The target is ribosome maturation factor RimM from a Xanthomonadales bacterium: MSESSATADTRWVALGRLGKTHGLAGWMWIRSDCDPADAIFQYQPLRARQGKQCMDVIWEQSQIHAKGMIAKISGIDSPEQAKLWTSAVLEIPRDALPDAGEDSWYWADLQGLRVIGVDGFDFGKIDHLFDTGGGTIMAVRRGGKERLVPFILDQVVKQVNIAEGLITVDWDPDF

The starting design is a 77-residue helical minibinder: GKMSEEEFEREKKEMLERLENAGVDERLWEKIKREFFIAVMSFLSQLPYEEMKEYMRKIREFIKEVKKRLKEEEKRQ

A model of the two together, with the target as the first chain:
Amino acid sequence: MSESSATADTRWVALGRLGKTHGLAGWMWIRSDCDPADAIFQYQPLRARQGKQCMDVIWEQSQIHAKGMIAKISGIDSPEQAKLWTSAVLEIPRDALPDAGEDSWYWADLQGLRVIGVDGFDFGKIDHLFDTGGGTIMAVRRGGKERLVPFILDQVVKQVNIAEGLITVDWDPDF
Amino acid sequence: GKMSEEEFEREKKEMLERLENAGVDERLWEKIKREFFIAVMSFLSQLPYEEMKEYMRKIREFIKEVKKRLKEEEKRQ
Repeated sequence: MSESSATADTRWVALGRLGKTHGLAGWMWIRSDCDPADAIFQYQPLRARQGKQCMDVIWEQSQIHAKGMIAKISGIDSPEQAKLWTSAVLEIPRDALPDAGEDSWYWADLQGLRVIGVDGFDFGKIDHLFDTGGGTIMAVRRGGKERLVPFILDQVVKQVNIAEGLITVDWDPDF
Repeated sequence: GKMSEEEFEREKKEMLERLENAGVDERLWEKIKREFFIAVMSFLSQLPYEEMKEYMRKIREFIKEVKKRLKEEEKRQ
């Protein structure tokens, strides 16, 4: 038996949420965090999770409108069935996501990385990321202290090493 | 440049107005400060690195001054 086939903890990445029911046949509005938004219909394996309950999501059909998207999930054939899943999180195992591409990273891969200054200062770990319209900011925490570090490749972020769990930044820790 | 300076001055004014309207406690101060930083970074992150660093120095000086004014206002109460 190959050692590489051993099961490890699965990390799930949220891609969107199930919305309100639409019509009488079990269709639901889809809130997508994907870019483009309809890419959510291409990812598998996909599950819906709400509290303690989960189901596999297999798309039967989808329709894309100017105001949003609706889709039909296999096995959800009535408004009563669909209503049980409104607001459920749509998730995929991290290892099922395609590569992000050159000089690009999923936020899920950046969360938890250790942030070290070029001078060796330990900023802590990335708690979360968010967009300001002008760019992405890393919220980095060490103990009870939070530091905001802009994710500006080459200027601030000098190296991203996912395998070693490390990001190197040129940033003033006293800010 | 000049546009970035105008935006920076606008955000400073907005921060001061929010602080004047609040009976400022420590948690509200931290929230307003964080939101100010986020707002200025929406345009500062577009600047050459050396120029952005100069604005970071200005932000530190501004925050120190605001904190000093708040302490003085508390003593007047």

The binder's second and third helices face a patch of target strands and loops. It includes hydrophobic Phe130, Ile137, Leu148, Pro150, Ile152, Trp171 and Phe175, a loop around Thr132, and acidic Glu146, Asp170, Asp172 and Asp174.

Every structure and effect on binding here comes from computation, not experiment. Each variant changes the template, the best design so far; changed residues belong to the binder and their contact partners to the target.

## Variant 1

Problem: Would alanine in place of Arg34 (helix 2) and leucine in place of Arg60 (helix 3) weaken binding?

Solution: No, predicted binding is about the same, so the template stays. Salt bridges to Glu146 and Asp172 disappear, while Leu60 still packs against Asp174 and Phe175. Neither bridge seems essential here.

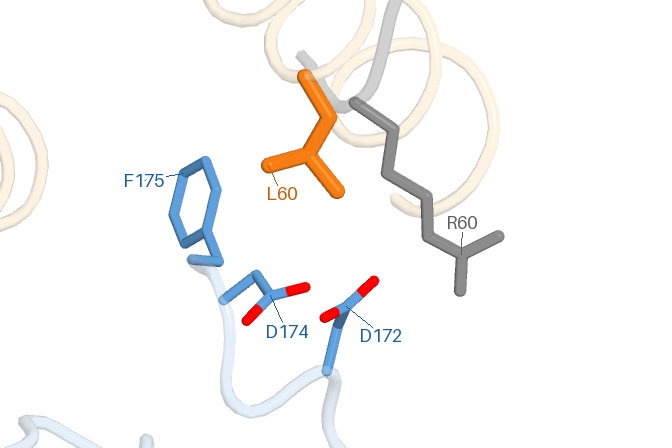
Leucine in place of Arg60 near Asp172, Asp174 and Phe175, with the old side chain gray, the new orange and target residues blue. Throughout, dashed lines are the polar contacts of just the one model drawn; the text goes by what most predictions agree on, which may be fewer bonds.

## Variant 2

Problem: With glutamate in place of Phe62 and histidine in place of Ile63, both on helix 3, binding stays about equal. True or false?

Solution: False; predicted binding improves, and this becomes the template. Neither position steadily touches the target before or after, so contacts do not explain the gain.

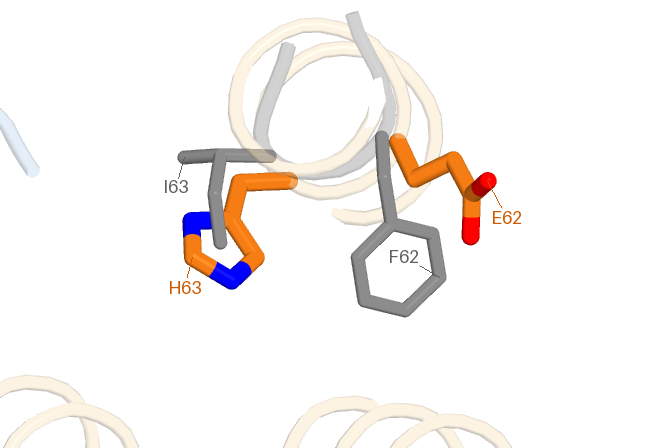
Glutamate in place of Phe62 and histidine in place of Ile63, with no target residue close enough to draw.

## Variant 3

Problem: Is there any benefit from leucine in place of Met56, on helix 3?

Solution: Yes, a predicted benefit, and the change is kept. Both side chains rest against Trp171 and Phe175, and the binder's Arg60 gains packing on Asp174. Less flexible leucine may fit these aromatic rings at a smaller entropic cost.

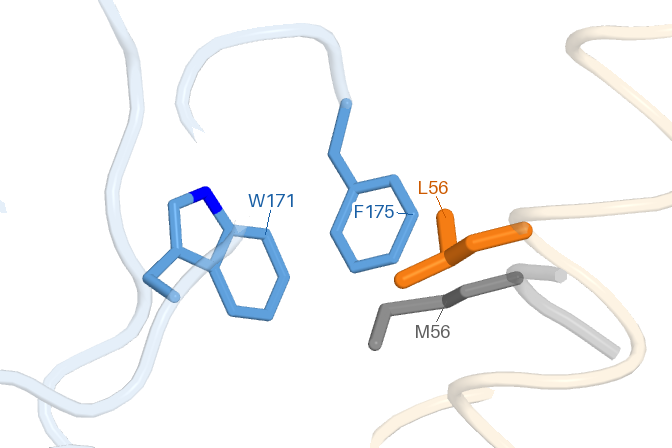
Leucine in place of Met56, beside Trp171 and Phe175.

## Variant 4

Problem: Predict how lysine in place of Arg34 and phenylalanine in place of Ile38, both on helix 2, affect complex formation.

Solution: It is predicted to be strongly disfavoured, and the template stands. No reliable binding arrangement emerges. Arg34 pairs with Glu146 in the template, and Ile38 sits against Phe130 and Leu148. Since an earlier variant tolerates losing Arg34, crowding by the new ring is plausible, though unproven.

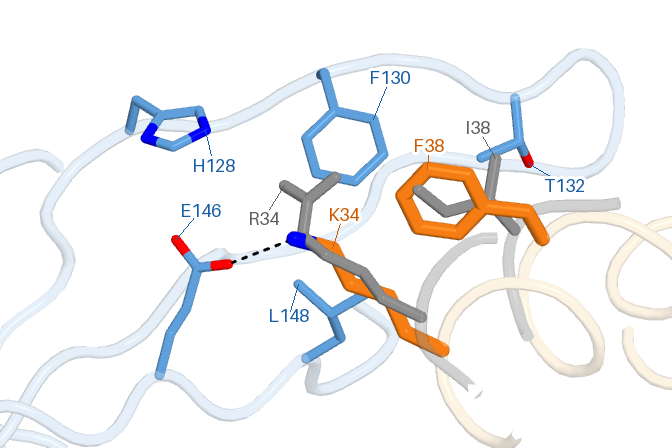
Lysine in place of Arg34 and phenylalanine in place of Ile38, near Phe130, Glu146 and Leu148.

## Variant 5

Problem: Indicate whether isoleucine in place of Met41 (helix 2), with phenylalanine in place of Leu47 (a loop), raises, lowers or preserves binding.

Solution: The pair lowers predicted binding and is dropped. Ile41 keeps methionine's contact with Ile137, but the binder's Phe37 loses its own, and position 47 no longer grazes Gln155. Branched isoleucine may disturb neighbouring packing, though either change could be responsible.

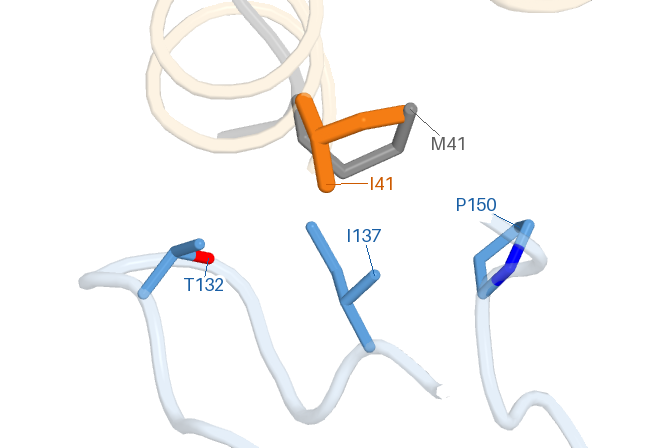
Isoleucine in place of Met41, near Thr132, Ile137 and Pro150.

## Variant 6

Problem: Would binding weaken with glutamine in place of Arg34, tyrosine in place of Phe37, aspartate in place of Leu47 and alanine in place of Arg60?

Solution: Yes, predicted binding is far weaker, so none is kept. The complex cannot be modelled with confidence. In the template, Phe37 on helix 2 nestles against Ile137, Leu148 and Trp171, where a hydroxyl could be costly to bury. The changes also remove salt bridges to Glu146 and Asp174 and add negative charge near an acidic surface, leaving the cause uncertain.

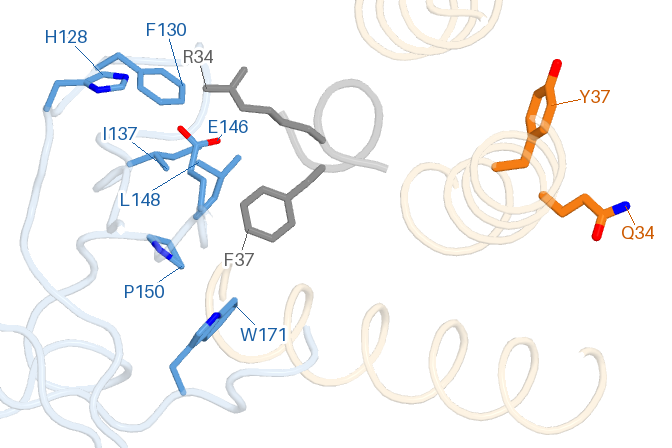
Tyrosine in place of Phe37 and glutamine in place of Arg34, laid onto the template's pose near Ile137, Glu146, Leu148 and Trp171.

## Variant 7

Problem: Tyrosine in place of Arg34 and asparagine in place of Arg60 leave binding about equal. True or false?

Solution: False; predicted binding is much worse, and the template stays. Tyr34 trades the Glu146 salt bridge for a hydrogen bond and packs against Glu146 and Leu148. Asn60 gives up the Asp174 bridge and only skims that region. Variant 1 tolerates losing both charges, so poor fit of these particular replacements seems likelier.

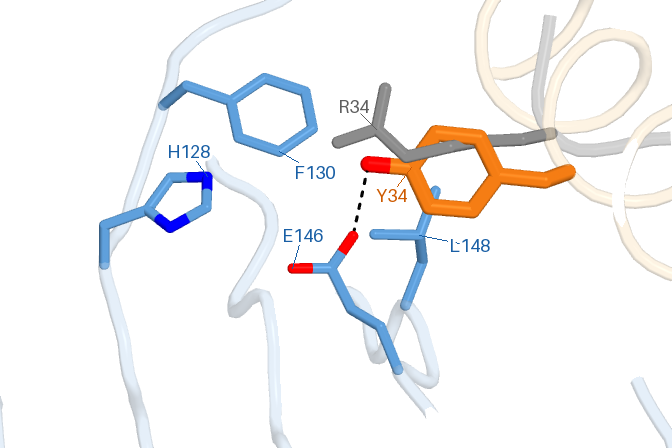
Tyrosine in place of Arg34, near Phe130, Glu146 and Leu148.

## Variant 8

Problem: Does helix 2 gain anything from arginine in place of Lys33, leucine in place of Phe37, arginine in place of Ser42 and glycine in place of Ser45?

Solution: Yes, predicted binding improves, and all four enter the template. The binder shifts position. Unlike the lysine, Arg33 engages the target, hydrogen-bonding to the backbone of Asp174 and Phe175 despite the nearby positive Lys145. Leu37 keeps phenylalanine's hydrophobic partners and adds Pro150 and Phe175. Where Ser42 merely brushed the loop, Arg42 bonds to Thr132's backbone, while Gly45 gives up a bond to Gly134. Arginine's reach and leucine's fit may both help, but no change earns the credit alone.

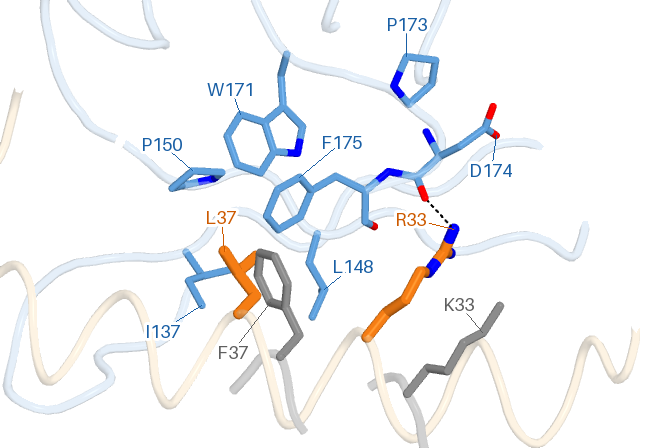
Arginine in place of Lys33 and leucine in place of Phe37, near Ile137, Leu148, Trp171, Asp174 and Phe175.

## Variant 9

Problem: Predict how aspartate in place of Glu30 and glutamate in place of Arg34, both on helix 2, affect complex formation.

Solution: It is predicted to be essentially unaffected, so the template remains. Asp30 preserves a salt bridge to Lys145. Glu34 faces the like-charged Glu146 but still packs against Leu148, again suggesting that the Glu146 bridge is dispensable.

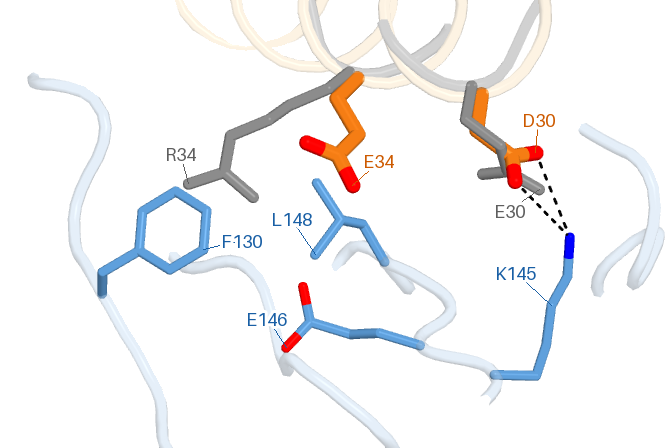
Aspartate in place of Glu30 and glutamate in place of Arg34, near Lys145, Glu146 and Leu148.

## Variant 10

Problem: Indicate whether alanine in place of Ile38, on helix 2, raises, lowers or preserves binding.

Solution: It sharply lowers predicted binding and is discarded. Ile38 packs against Phe130 and Thr132; with alanine, no dependable pose is found. A methyl group probably leaves this hydrophobic spot underfilled.

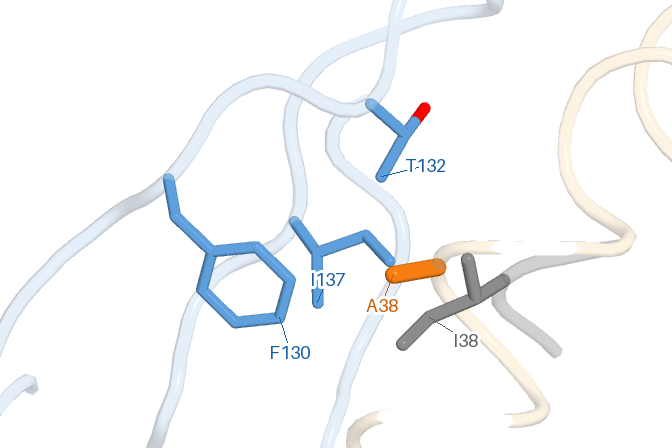
Alanine in place of Ile38, near Phe130, Thr132 and Ile137.

## Variant 11

Problem: Would arginine in place of Lys67, on helix 3, weaken binding?

Solution: No, predicted binding is about equal, and the template stays. Arginine still lies against Asp174 but lacks lysine's salt bridges to it and Asp172. These may be exposed enough that water competes for them.

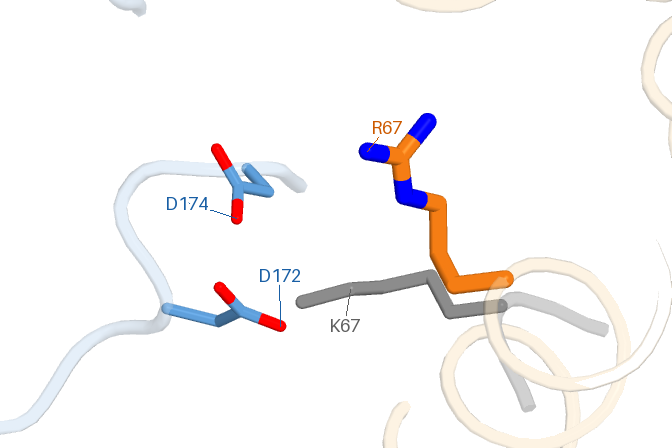
Arginine in place of Lys67, near Asp172 and Asp174.

## Variant 12

Problem: Binding stays about equal with phenylalanine in place of Met15, lysine in place of Arg33, methionine in place of Val40 and glutamate in place of Tyr49. True or false?

Solution: True in the prediction, so none is adopted. Phe15 reaches Phe175 from helix 1. On helix 2, Lys33 keeps arginine's backbone bonds and Met40 grazes Pro150 and Trp171. Glu49, on helix 3, loses the hydrogen bond to Gln155. Gains and losses may cancel.

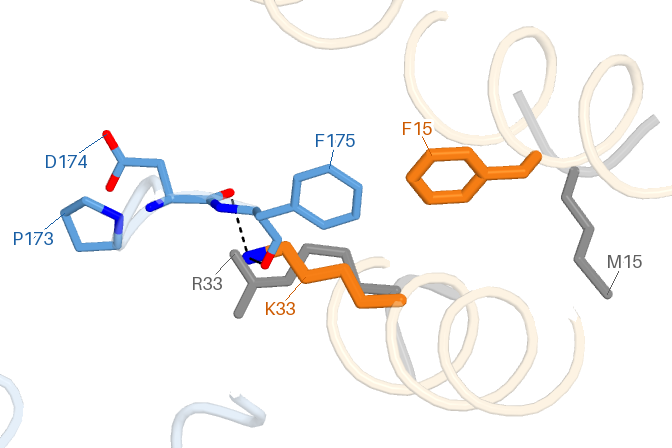
Phenylalanine in place of Met15 and lysine in place of Arg33, near Asp174 and Phe175.

## Variant 13

Problem: Is there any benefit from tyrosine in place of Arg42, on helix 2?

Solution: None; it is a large predicted liability and is dropped. The bond to Thr132's backbone disappears, the ring settles against Gly133 and Gly134, and the binder shifts, pulling its Met41 off Thr132. This loop appears to suit a flexible hydrogen-bond donor better than a rigid ring.

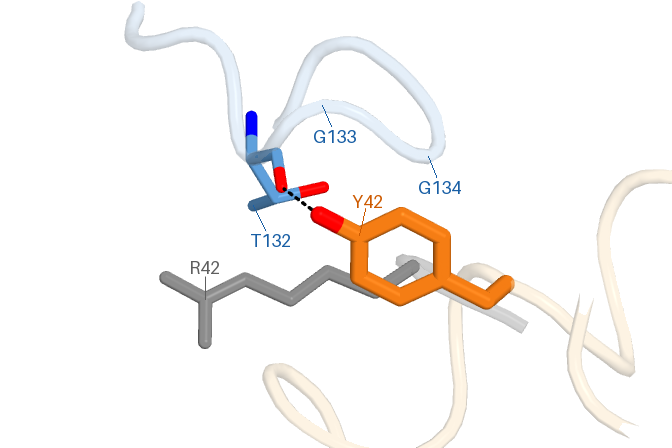
Tyrosine in place of Arg42, beside Thr132, Gly133 and Gly134.

## Variant 14

Problem: Predict how leucine in place of Arg34 and tyrosine in place of Met41, both on helix 2, affect complex formation.

Solution: It is predicted to be heavily disfavoured, so the template holds. Leu34 keeps the Leu148 contact without the salt bridge. Tyr41 reaches Trp171 and bonds to Leu148's backbone, but abandons methionine's contacts with Thr132, Gly135 and Ile152. The pose moves, and the binder's Leu37 leaves Ile137. The ring may displace the helix, though its effect is not isolated.

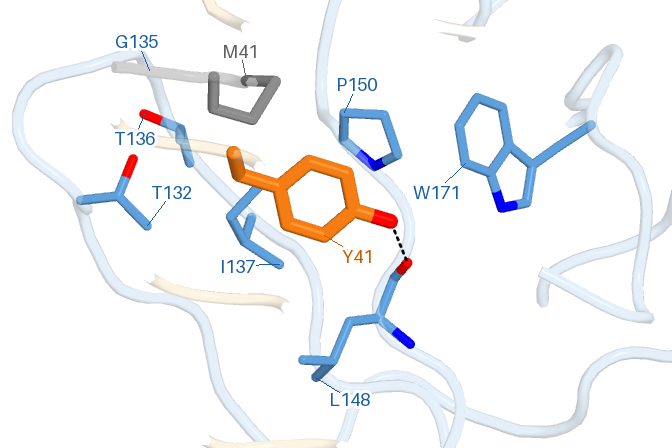
Tyrosine in place of Met41, near Thr132, Ile137, Leu148, Pro150 and Trp171.

## Variant 15

Problem: Indicate whether tyrosine in place of Trp29 (helix 2), with arginine in place of Lys67 (helix 3), raises, lowers or preserves binding.

Solution: The pair raises predicted binding and is kept. Tyr29 loses tryptophan's glancing contact with Asp174, Arg67 lacks lysine's salt bridges, and the binder's Tyr49 gains packing on Gln155. Arg67 alone is neutral, which points to Tyr29 or the combination, but the contacts offer no clear explanation.

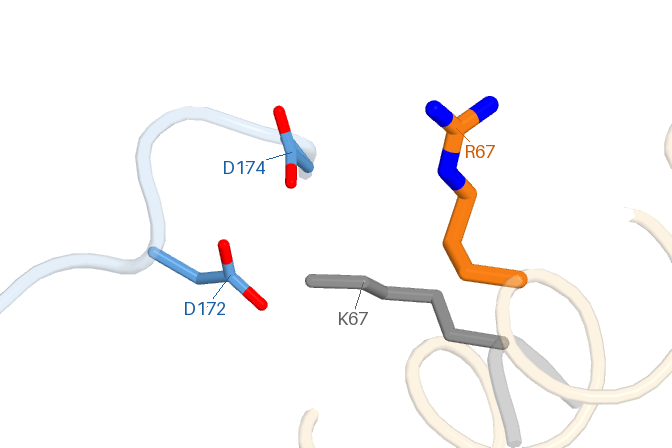
Arginine in place of Lys67, shown with Asp172 and Asp174.

## What the predictions favour

Variant 15, which also carries the changes of variants 2, 3 and 8, is the best design, with a confidently modelled interface and far better predicted binding than the start: GKMSEEEFEREKKEMLERLENAGVDERLYEKIRREFLIAVMRFLGQLPYEEMKEYLRKIREEHKEVRKRLKEEEKRQ

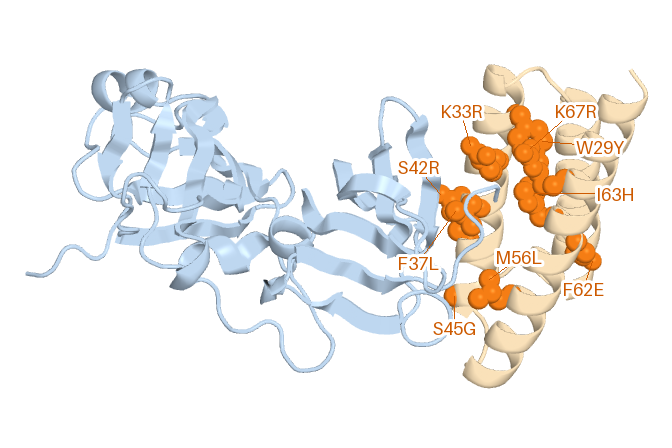
The final complex, with the target pale blue, the binder pale orange and side chains that differ from the start as orange spheres.

The predictions favour a hydrophobic core of moderately sized side chains on helix 2: Leu37 against the target's Ile137, Leu148, Trp171 and Phe175, Ile38 against Phe130 and Thr132, and flexible Met41 stretching from Thr132 to Ile152. Around it, the binder's Arg42 bonds to the Thr132 backbone, while arginine or lysine at 33 bonds to the backbone at Phe175. On helix 3, leucine is preferred to methionine at 56, and Arg60 ends up paired with the target's Asp170.

Salt bridges from binder positions 34 and 67 appear optional. Avoid alanine at 38 and tyrosine at 42, and be wary of aromatic rings at 34, 38 and 41 or tyrosine at 37, although those are tested only alongside other changes.